# Mutations in a nanobody designed against a CRM domain-containing protein

The target was a CRM domain-containing protein.

Target sequence: MTSKERAYLKSLASNIEPSFQVGKSSLTPEVTAAIAEAFNTKEIVKIAVLKNCFDDPKEIASMVAERTHSQVVQVIGRKIVLYKENKDKSRKNGSSAAEKQAGK

Starting nanobody, numbered sequentially along the chain: QVQLVESGGGMVQPGGSLRLSCAASGFPIYFATMSWVRRAPGKGPEWVSSIRRFSGRTLYADSVKGRFTISRDNAKNTLYLQMNSLKPEDTALYYCAKESVGDVRRYEDWGQGTQVTVSS

Binding was never measured, and all structures and effects described here are computed predictions.

## R52S and V101I

The first mutant combined R52S in CDR2 with V101I in CDR3. R52 had rested against target E85 and N86, hydrogen bonding to the N86 backbone near the like-charged target R91, while V101 had touched target L12 and I44. The predicted outcome was a gain in binding, and the mutant became the working design.

S52 hydrogen bonded to target E85 and I101 lay against target L12, although contacts with target Q101 and A102 were lost elsewhere. Less charge repulsion or a larger hydrophobic side chain could have helped, but this comparison did not separate the two.

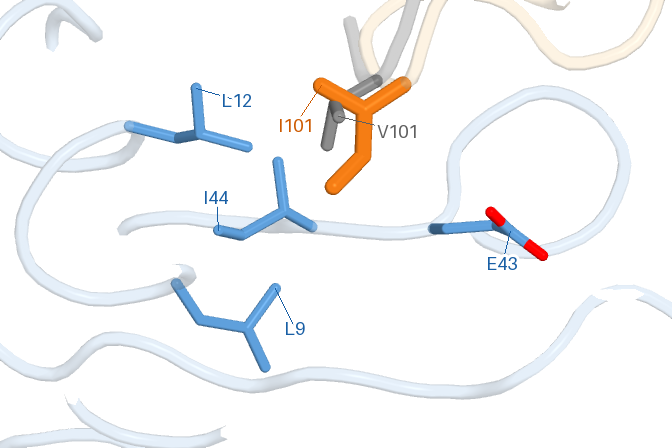
V101I is shown with target L9, L12, E43 and I44, with the old side chain gray, the new one orange and the target residues blue. Throughout, dashed lines are the polar contacts of just the one model drawn; the discussion ignores those that don't recur across predictions.

## F54K

F54K replaced a CDR2 ring that sat against target E5, L9 and Y83. The prediction flagged a possible affinity loss, and F54 was retained. The mutant could not be placed reliably on the target. A flexible, charged lysine was probably a poor substitute for a ring beside leucine and tyrosine.

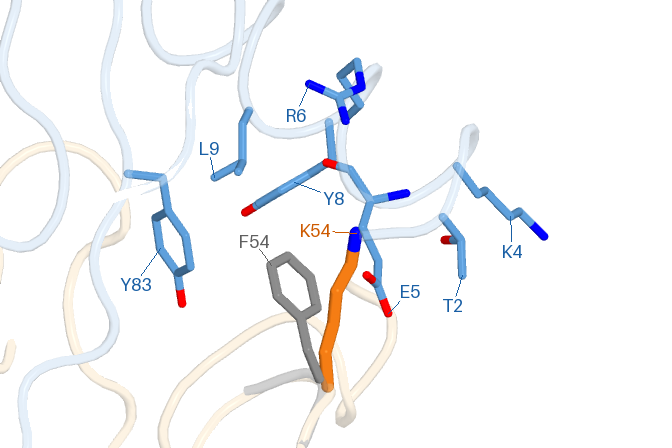
F54K is laid onto the earlier design's pose, near target E5, Y8, L9 and Y83.

## V104E and R105N

V104E and R105N changed adjacent CDR3 residues. V104 had formed a backbone-to-backbone hydrogen bond with target T41 and contacted T41, K42, E43 and N86, whereas R105 had only grazed target T41 and S90. The model suggested that the pair hindered recognition of the target, and neither mutation was kept.

The binder shifted, leaving E104 without a stable contact and N105 brushing target T41 and A97, while binder T33 gained a hydrogen bond to target E43. Loss of the valine's contacts was a plausible cause, though either mutation could have contributed.

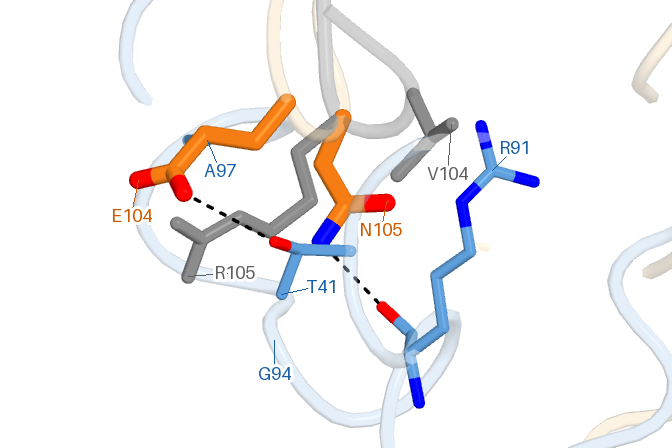
V104E and R105N are shown with target T41, R91, G94 and A97, with the old binder laid onto the new pose.

## V104H

V104H put histidine in place of the valine that lay along target T41 to E43 and N86. The computed outcome was a loss of binding, so valine stayed.

In a shifted pose, H104 only skimmed target K42 and lacked the backbone bond. Binder F54, L59 and R105 gained contacts with target Y8, D88 and T41, respectively. The larger, polar ring apparently did not suit the space that valine had occupied.

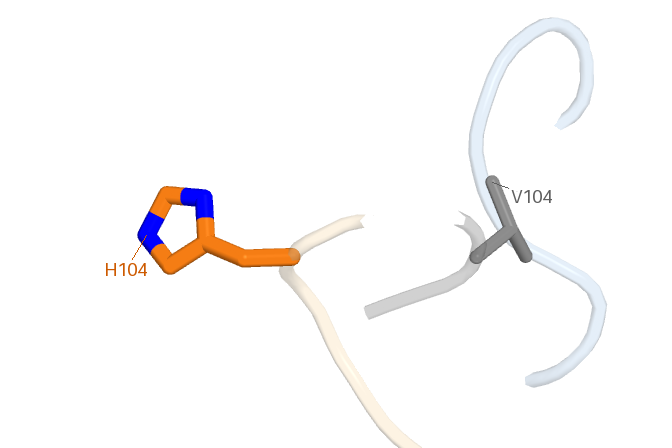
V104H is shown with the old binder laid onto the new pose and no target residue close enough to draw.

## V104Y

V104Y exchanged the same valine, with its backbone bond to target T41, for tyrosine. A possible affinity loss was predicted, and the mutant was set aside.

Y104 kept that bond and touched target N40, T41 and N86. However, the pose moved, separating binder R53 from target Y83 and breaking the salt bridge between binder E99 and target R91. Making room for the ring may have cost these other interactions.

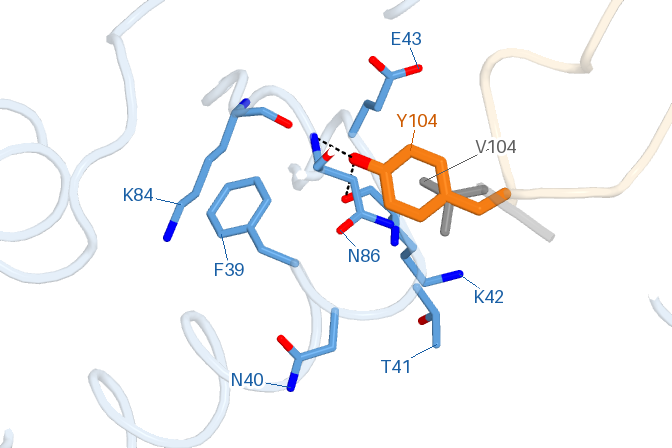
V104Y is shown among target N40, T41, K42, E43 and N86.

## S50N

S50N altered a CDR2 serine that made only glancing contact with target R91. The model suggested that the mutation did not affect recognition, and it was not carried forward. N50 was just as marginal a partner for target R91, so this position probably contributed little with either residue.

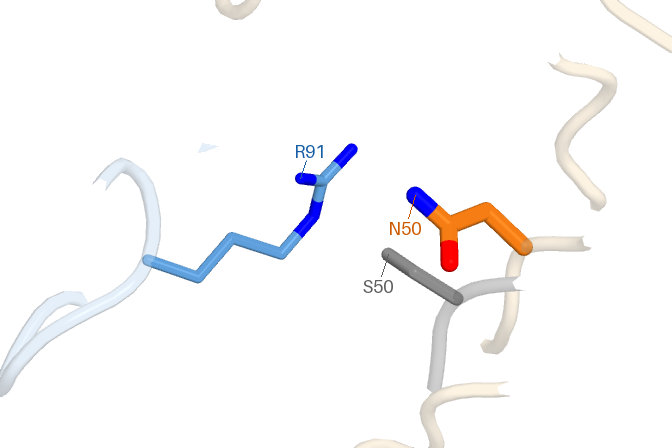
S50N is shown beside target R91.

## F54H

F54H substituted histidine for the phenylalanine nestled against target E5, L9 and Y83. The predicted outcome was a loss of binding, leaving the working design unchanged.

H54 merely brushed target E5 and E85. The binder moved so that its F27, P28 and F31 met target Y8, K4 and L9, but R53 left target Y83, and S55 and R57 lost their bonds to target E85. A smaller, more polar ring seemed unable to hold CDR2 in place.

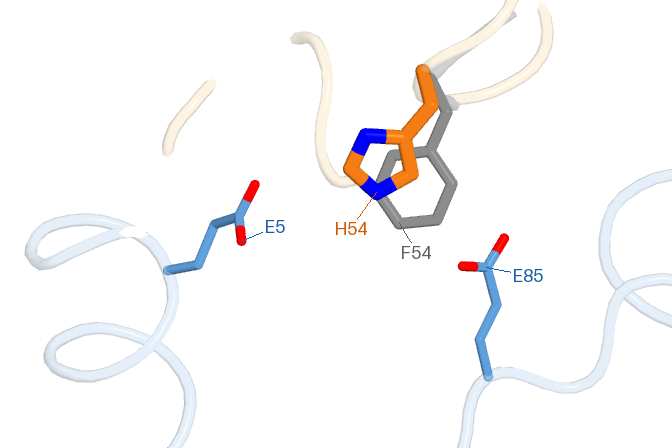
F54H is shown near target E5 and E85, with the old binder laid onto the new pose.

## V104E

V104E, this time alone, replaced the valine contacting target T41, K42, E43 and N86. The computation flagged a possible affinity loss, and the mutation was dropped.

E104 preserved the backbone bond to target T41 and added a hydrogen bond to the backbone of target E43, but it also approached that residue's negative charge. Repulsion may have compounded the cost of placing a longer, polar side chain here.

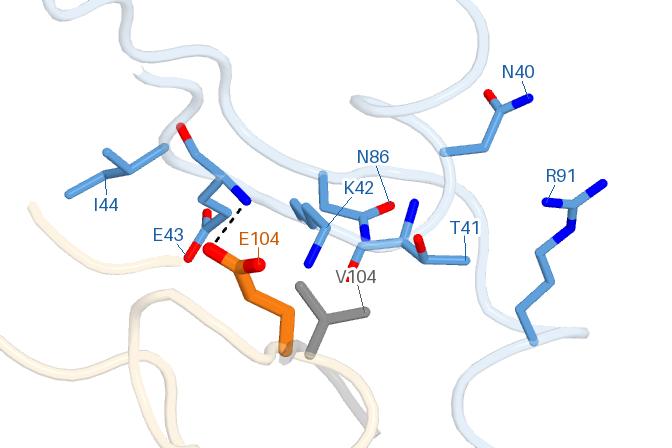
V104E is shown with target T41, K42, E43, N86 and R91.

## F31W

F31W enlarged a CDR1 ring that leaned on target Y8. The model suggested that this greatly hindered recognition, and F31 was kept. No dependable pose emerged, so the contacts could not explain the result, although the fused rings of tryptophan may have been too bulky.

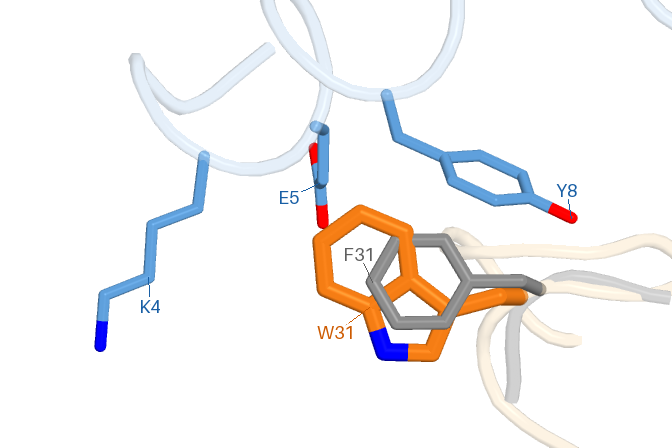
F31W is shown with target K4, E5 and Y8.

## V104K

V104K introduced a positive charge where valine had met target T41, K42, E43 and N86. The modelled outcome was a loss of binding, and valine again remained.

K104 retained all of these partners and the backbone bond, so the contacts offered no clear explanation. Together with the histidine, tyrosine and glutamate mutants, the result implied a preference for a compact, nonpolar side chain.

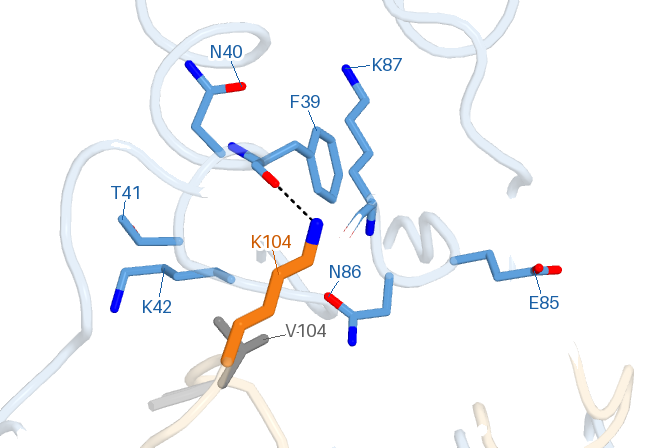
V104K is shown among target N40, T41, K42, N86 and K87.

## E99D

E99D shortened a binder CDR3 glutamate that formed a salt bridge with target R91 but lay near the like-charged target E43. The prediction flagged a possible affinity gain, and D99 entered the working design.

The pose shifted and D99 paired with target K89. Binder I101 gained a backbone-to-backbone hydrogen bond with target E43, while binder L59 and R105 settled against target K87 and T41. The benefit may have come from this rearrangement more than from aspartate itself.

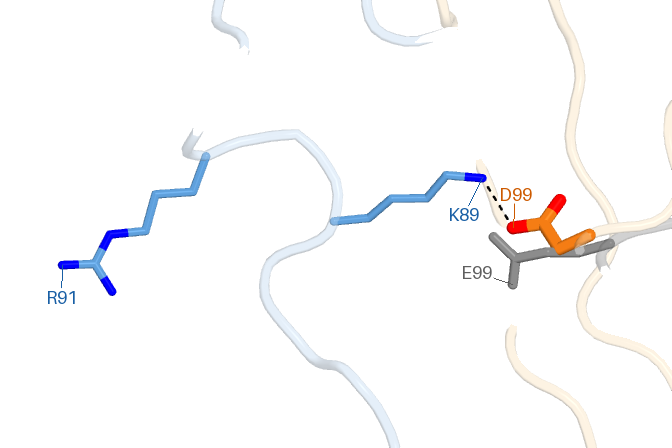
E99D is shown with target K89 and R91.

## F54N

F54N put a small amide in place of the ring contacting target E5, L9 and Y83. The model suggested that recognition was severely hindered, and the mutant was discarded. Its placement was too uncertain to assign contacts, but asparagine presumably lacked the nonpolar surface needed to cover this patch.

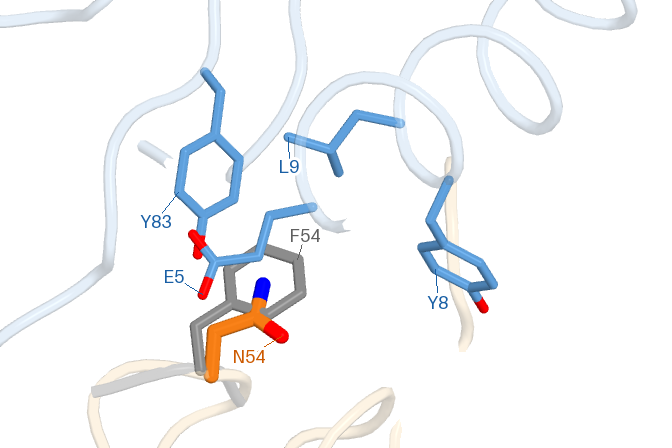
F54N is laid onto the earlier design's pose, beside target E5, Y8, L9 and Y83.

## F31Y

F31Y added a hydroxyl to the CDR1 ring resting on target Y8. The predicted outcome was no real change in binding, and phenylalanine stayed. Y31 made the same contact, which suggested that a single six-membered ring fitted with or without the hydroxyl.

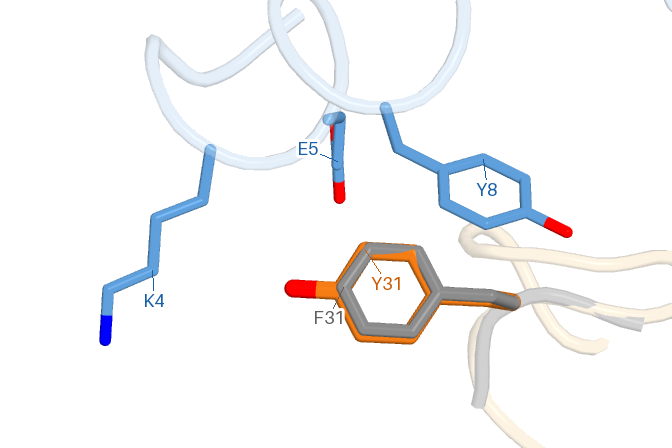
F31Y is shown with target K4, E5 and Y8.

## G102L

G102L gave a side chain to a CDR3 glycine that had scarcely reached target T41 and K42. A possible affinity gain was predicted, and the mutation joined the working design.

L102 lay against target I16, and its backbone hydrogen bonded to target K42. Leucine probably helped by covering a hydrophobic residue that glycine could not reach.

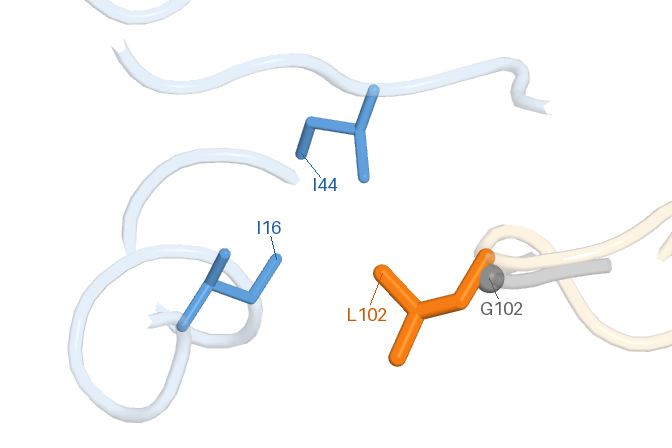
G102L is shown with target I16 and I44.

## D99E

D99E restored glutamate at binder position 99, where aspartate had no persistent target contact in the design carrying L102. The model suggested that the reversal enhanced recognition, and it was carried forward.

E99 lay against target R91 and renewed the salt bridge, despite the nearby charge of target E43. Because the exchange had been favored in both directions, the preferred length apparently depended on the rest of the loop, which now included L102.

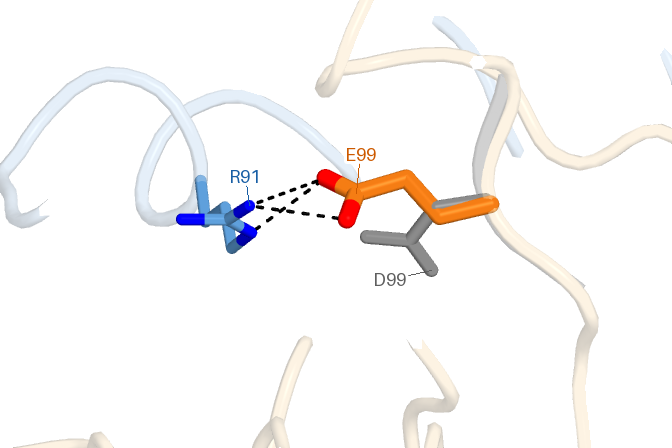
D99E is shown beside target R91.

## I101V

I101V trimmed an isoleucine that by then contacted target L12, E43, I44 and Y83 and shared a backbone hydrogen bond with E43. The computed outcome was a loss of binding, so I101 was retained.

V101 kept the backbone bond and touched target L12 and I44, but no longer pressed against E43 or Y83. In this background, the extra carbon of isoleucine seemed to fill the site better.

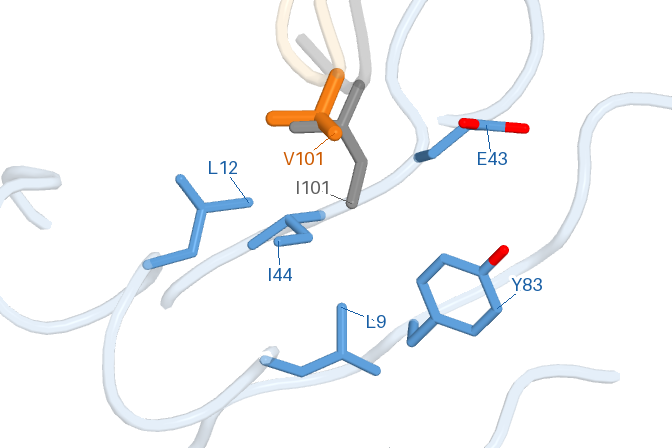
I101V is shown among target L9, L12, E43, I44 and Y83.

## R106P

R106P replaced a CDR3 arginine in faint contact with target Q101. The prediction flagged a possible affinity loss, and arginine was kept.

P106 met target G94 in a shifted pose. Binder W47 and Y60 gained backbone hydrogen bonds to target N93 and K89, and L102 reached target I44, but target E85 lost its hydrogen bond from binder S55 and its close packing with R57. Proline may have constrained CDR3 in a way that unsettled CDR2.

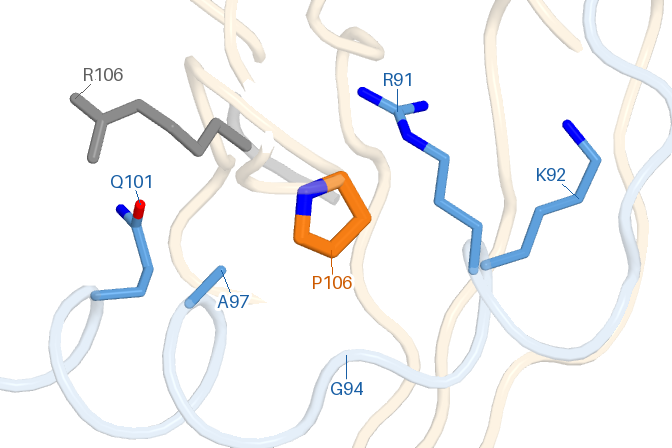
R106P is shown with target R91, K92, G94, A97 and Q101.

## R105Y

R105Y exchanged the CDR3 arginine resting on target T41 for tyrosine. The model suggested that recognition was essentially unaffected, and the mutation was not adopted.

Y105 touched target T41 and K92, and binder E99 no longer sat near the charge of target E43. The contacts did not explain why these seemingly helpful changes brought no gain.

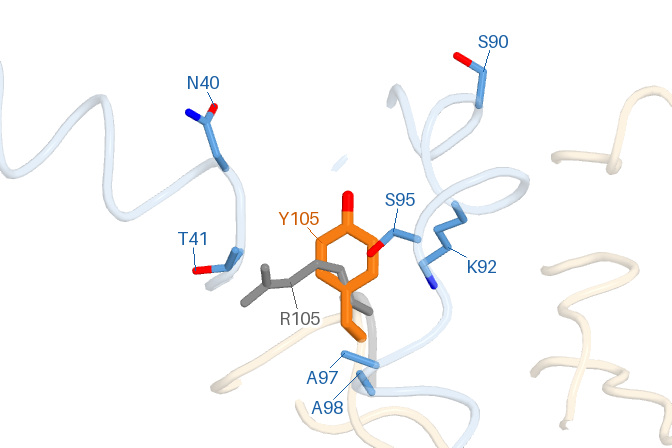
R105Y is shown with target N40, T41, S90 and K92.

## F54Y

F54Y added a hydroxyl to the ring seated against target E5, L9 and Y83. The predicted outcome was a large loss of binding, and F54 remained.

Y54 left that site for target E85. As the binder moved, its F27, P28 and F31 gained contacts with target Y8, K4 and E5, while S52 and S55 lost their interactions with target E85 and R53 left target Y83. The site probably had neither room nor a hydrogen-bonding partner for the hydroxyl.

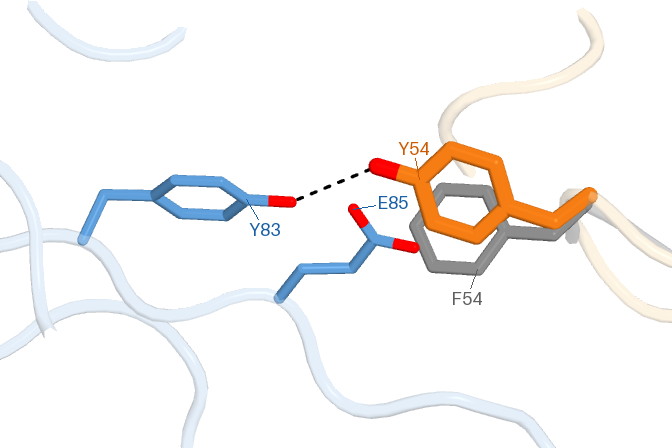
F54Y is shown near target Y83 and E85, with the old binder laid onto the new pose.

## The design carrying R52S, V101I and G102L

The highest-ranked design differed from the start by R52S, V101I and G102L. It was predicted to bind far better than the starting nanobody, and its interface was modelled with confidence.

Final sequence: QVQLVESGGGMVQPGGSLRLSCAASGFPIYFATMSWVRRAPGKGPEWVSSISRFSGRTLYADSVKGRFTISRDNAKNTLYLQMNSLKPEDTALYYCAKESILDVRRYEDWGQGTQVTVSS

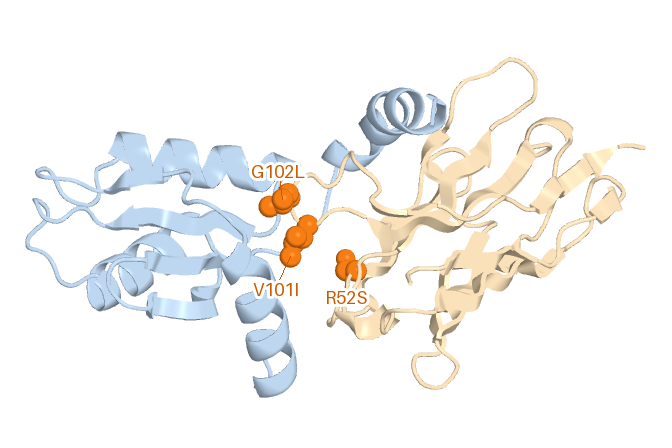
The whole final complex is shown with the target pale blue, the binder pale orange and the side chains changed by R52S, V101I and G102L as orange spheres.

The predictions favored closely fitted nonpolar side chains: F54 against target L9 and Y83, I101 against target L12, I44 and Y83, L102 against target I16, and a compact V104 beside target T41. Position 31 accepted phenylalanine or tyrosine against target Y8. The backbones of binder residues 101, 102 and 104 also hydrogen bonded to target E43, K42 and T41, respectively.

Around these positions, the favored design offered complementary polar groups. Binder Y30 bonded to target E5, R53 paired with target E43, and S52, S55 and R57 surrounded target E85, although S52 was never tested alone. With L102 present, glutamate was preferred at binder position 99, where it reached target R91.

The predictions disfavored polar or charged replacements at position 54, even tyrosine, as well as larger polar or charged residues at 104, tryptophan at 31 and proline at 106. Positions 50 and 105 tolerated the single mutations tried. New contacts elsewhere did not appear to compensate when CDR2 lost its interactions with target Y83 or E85.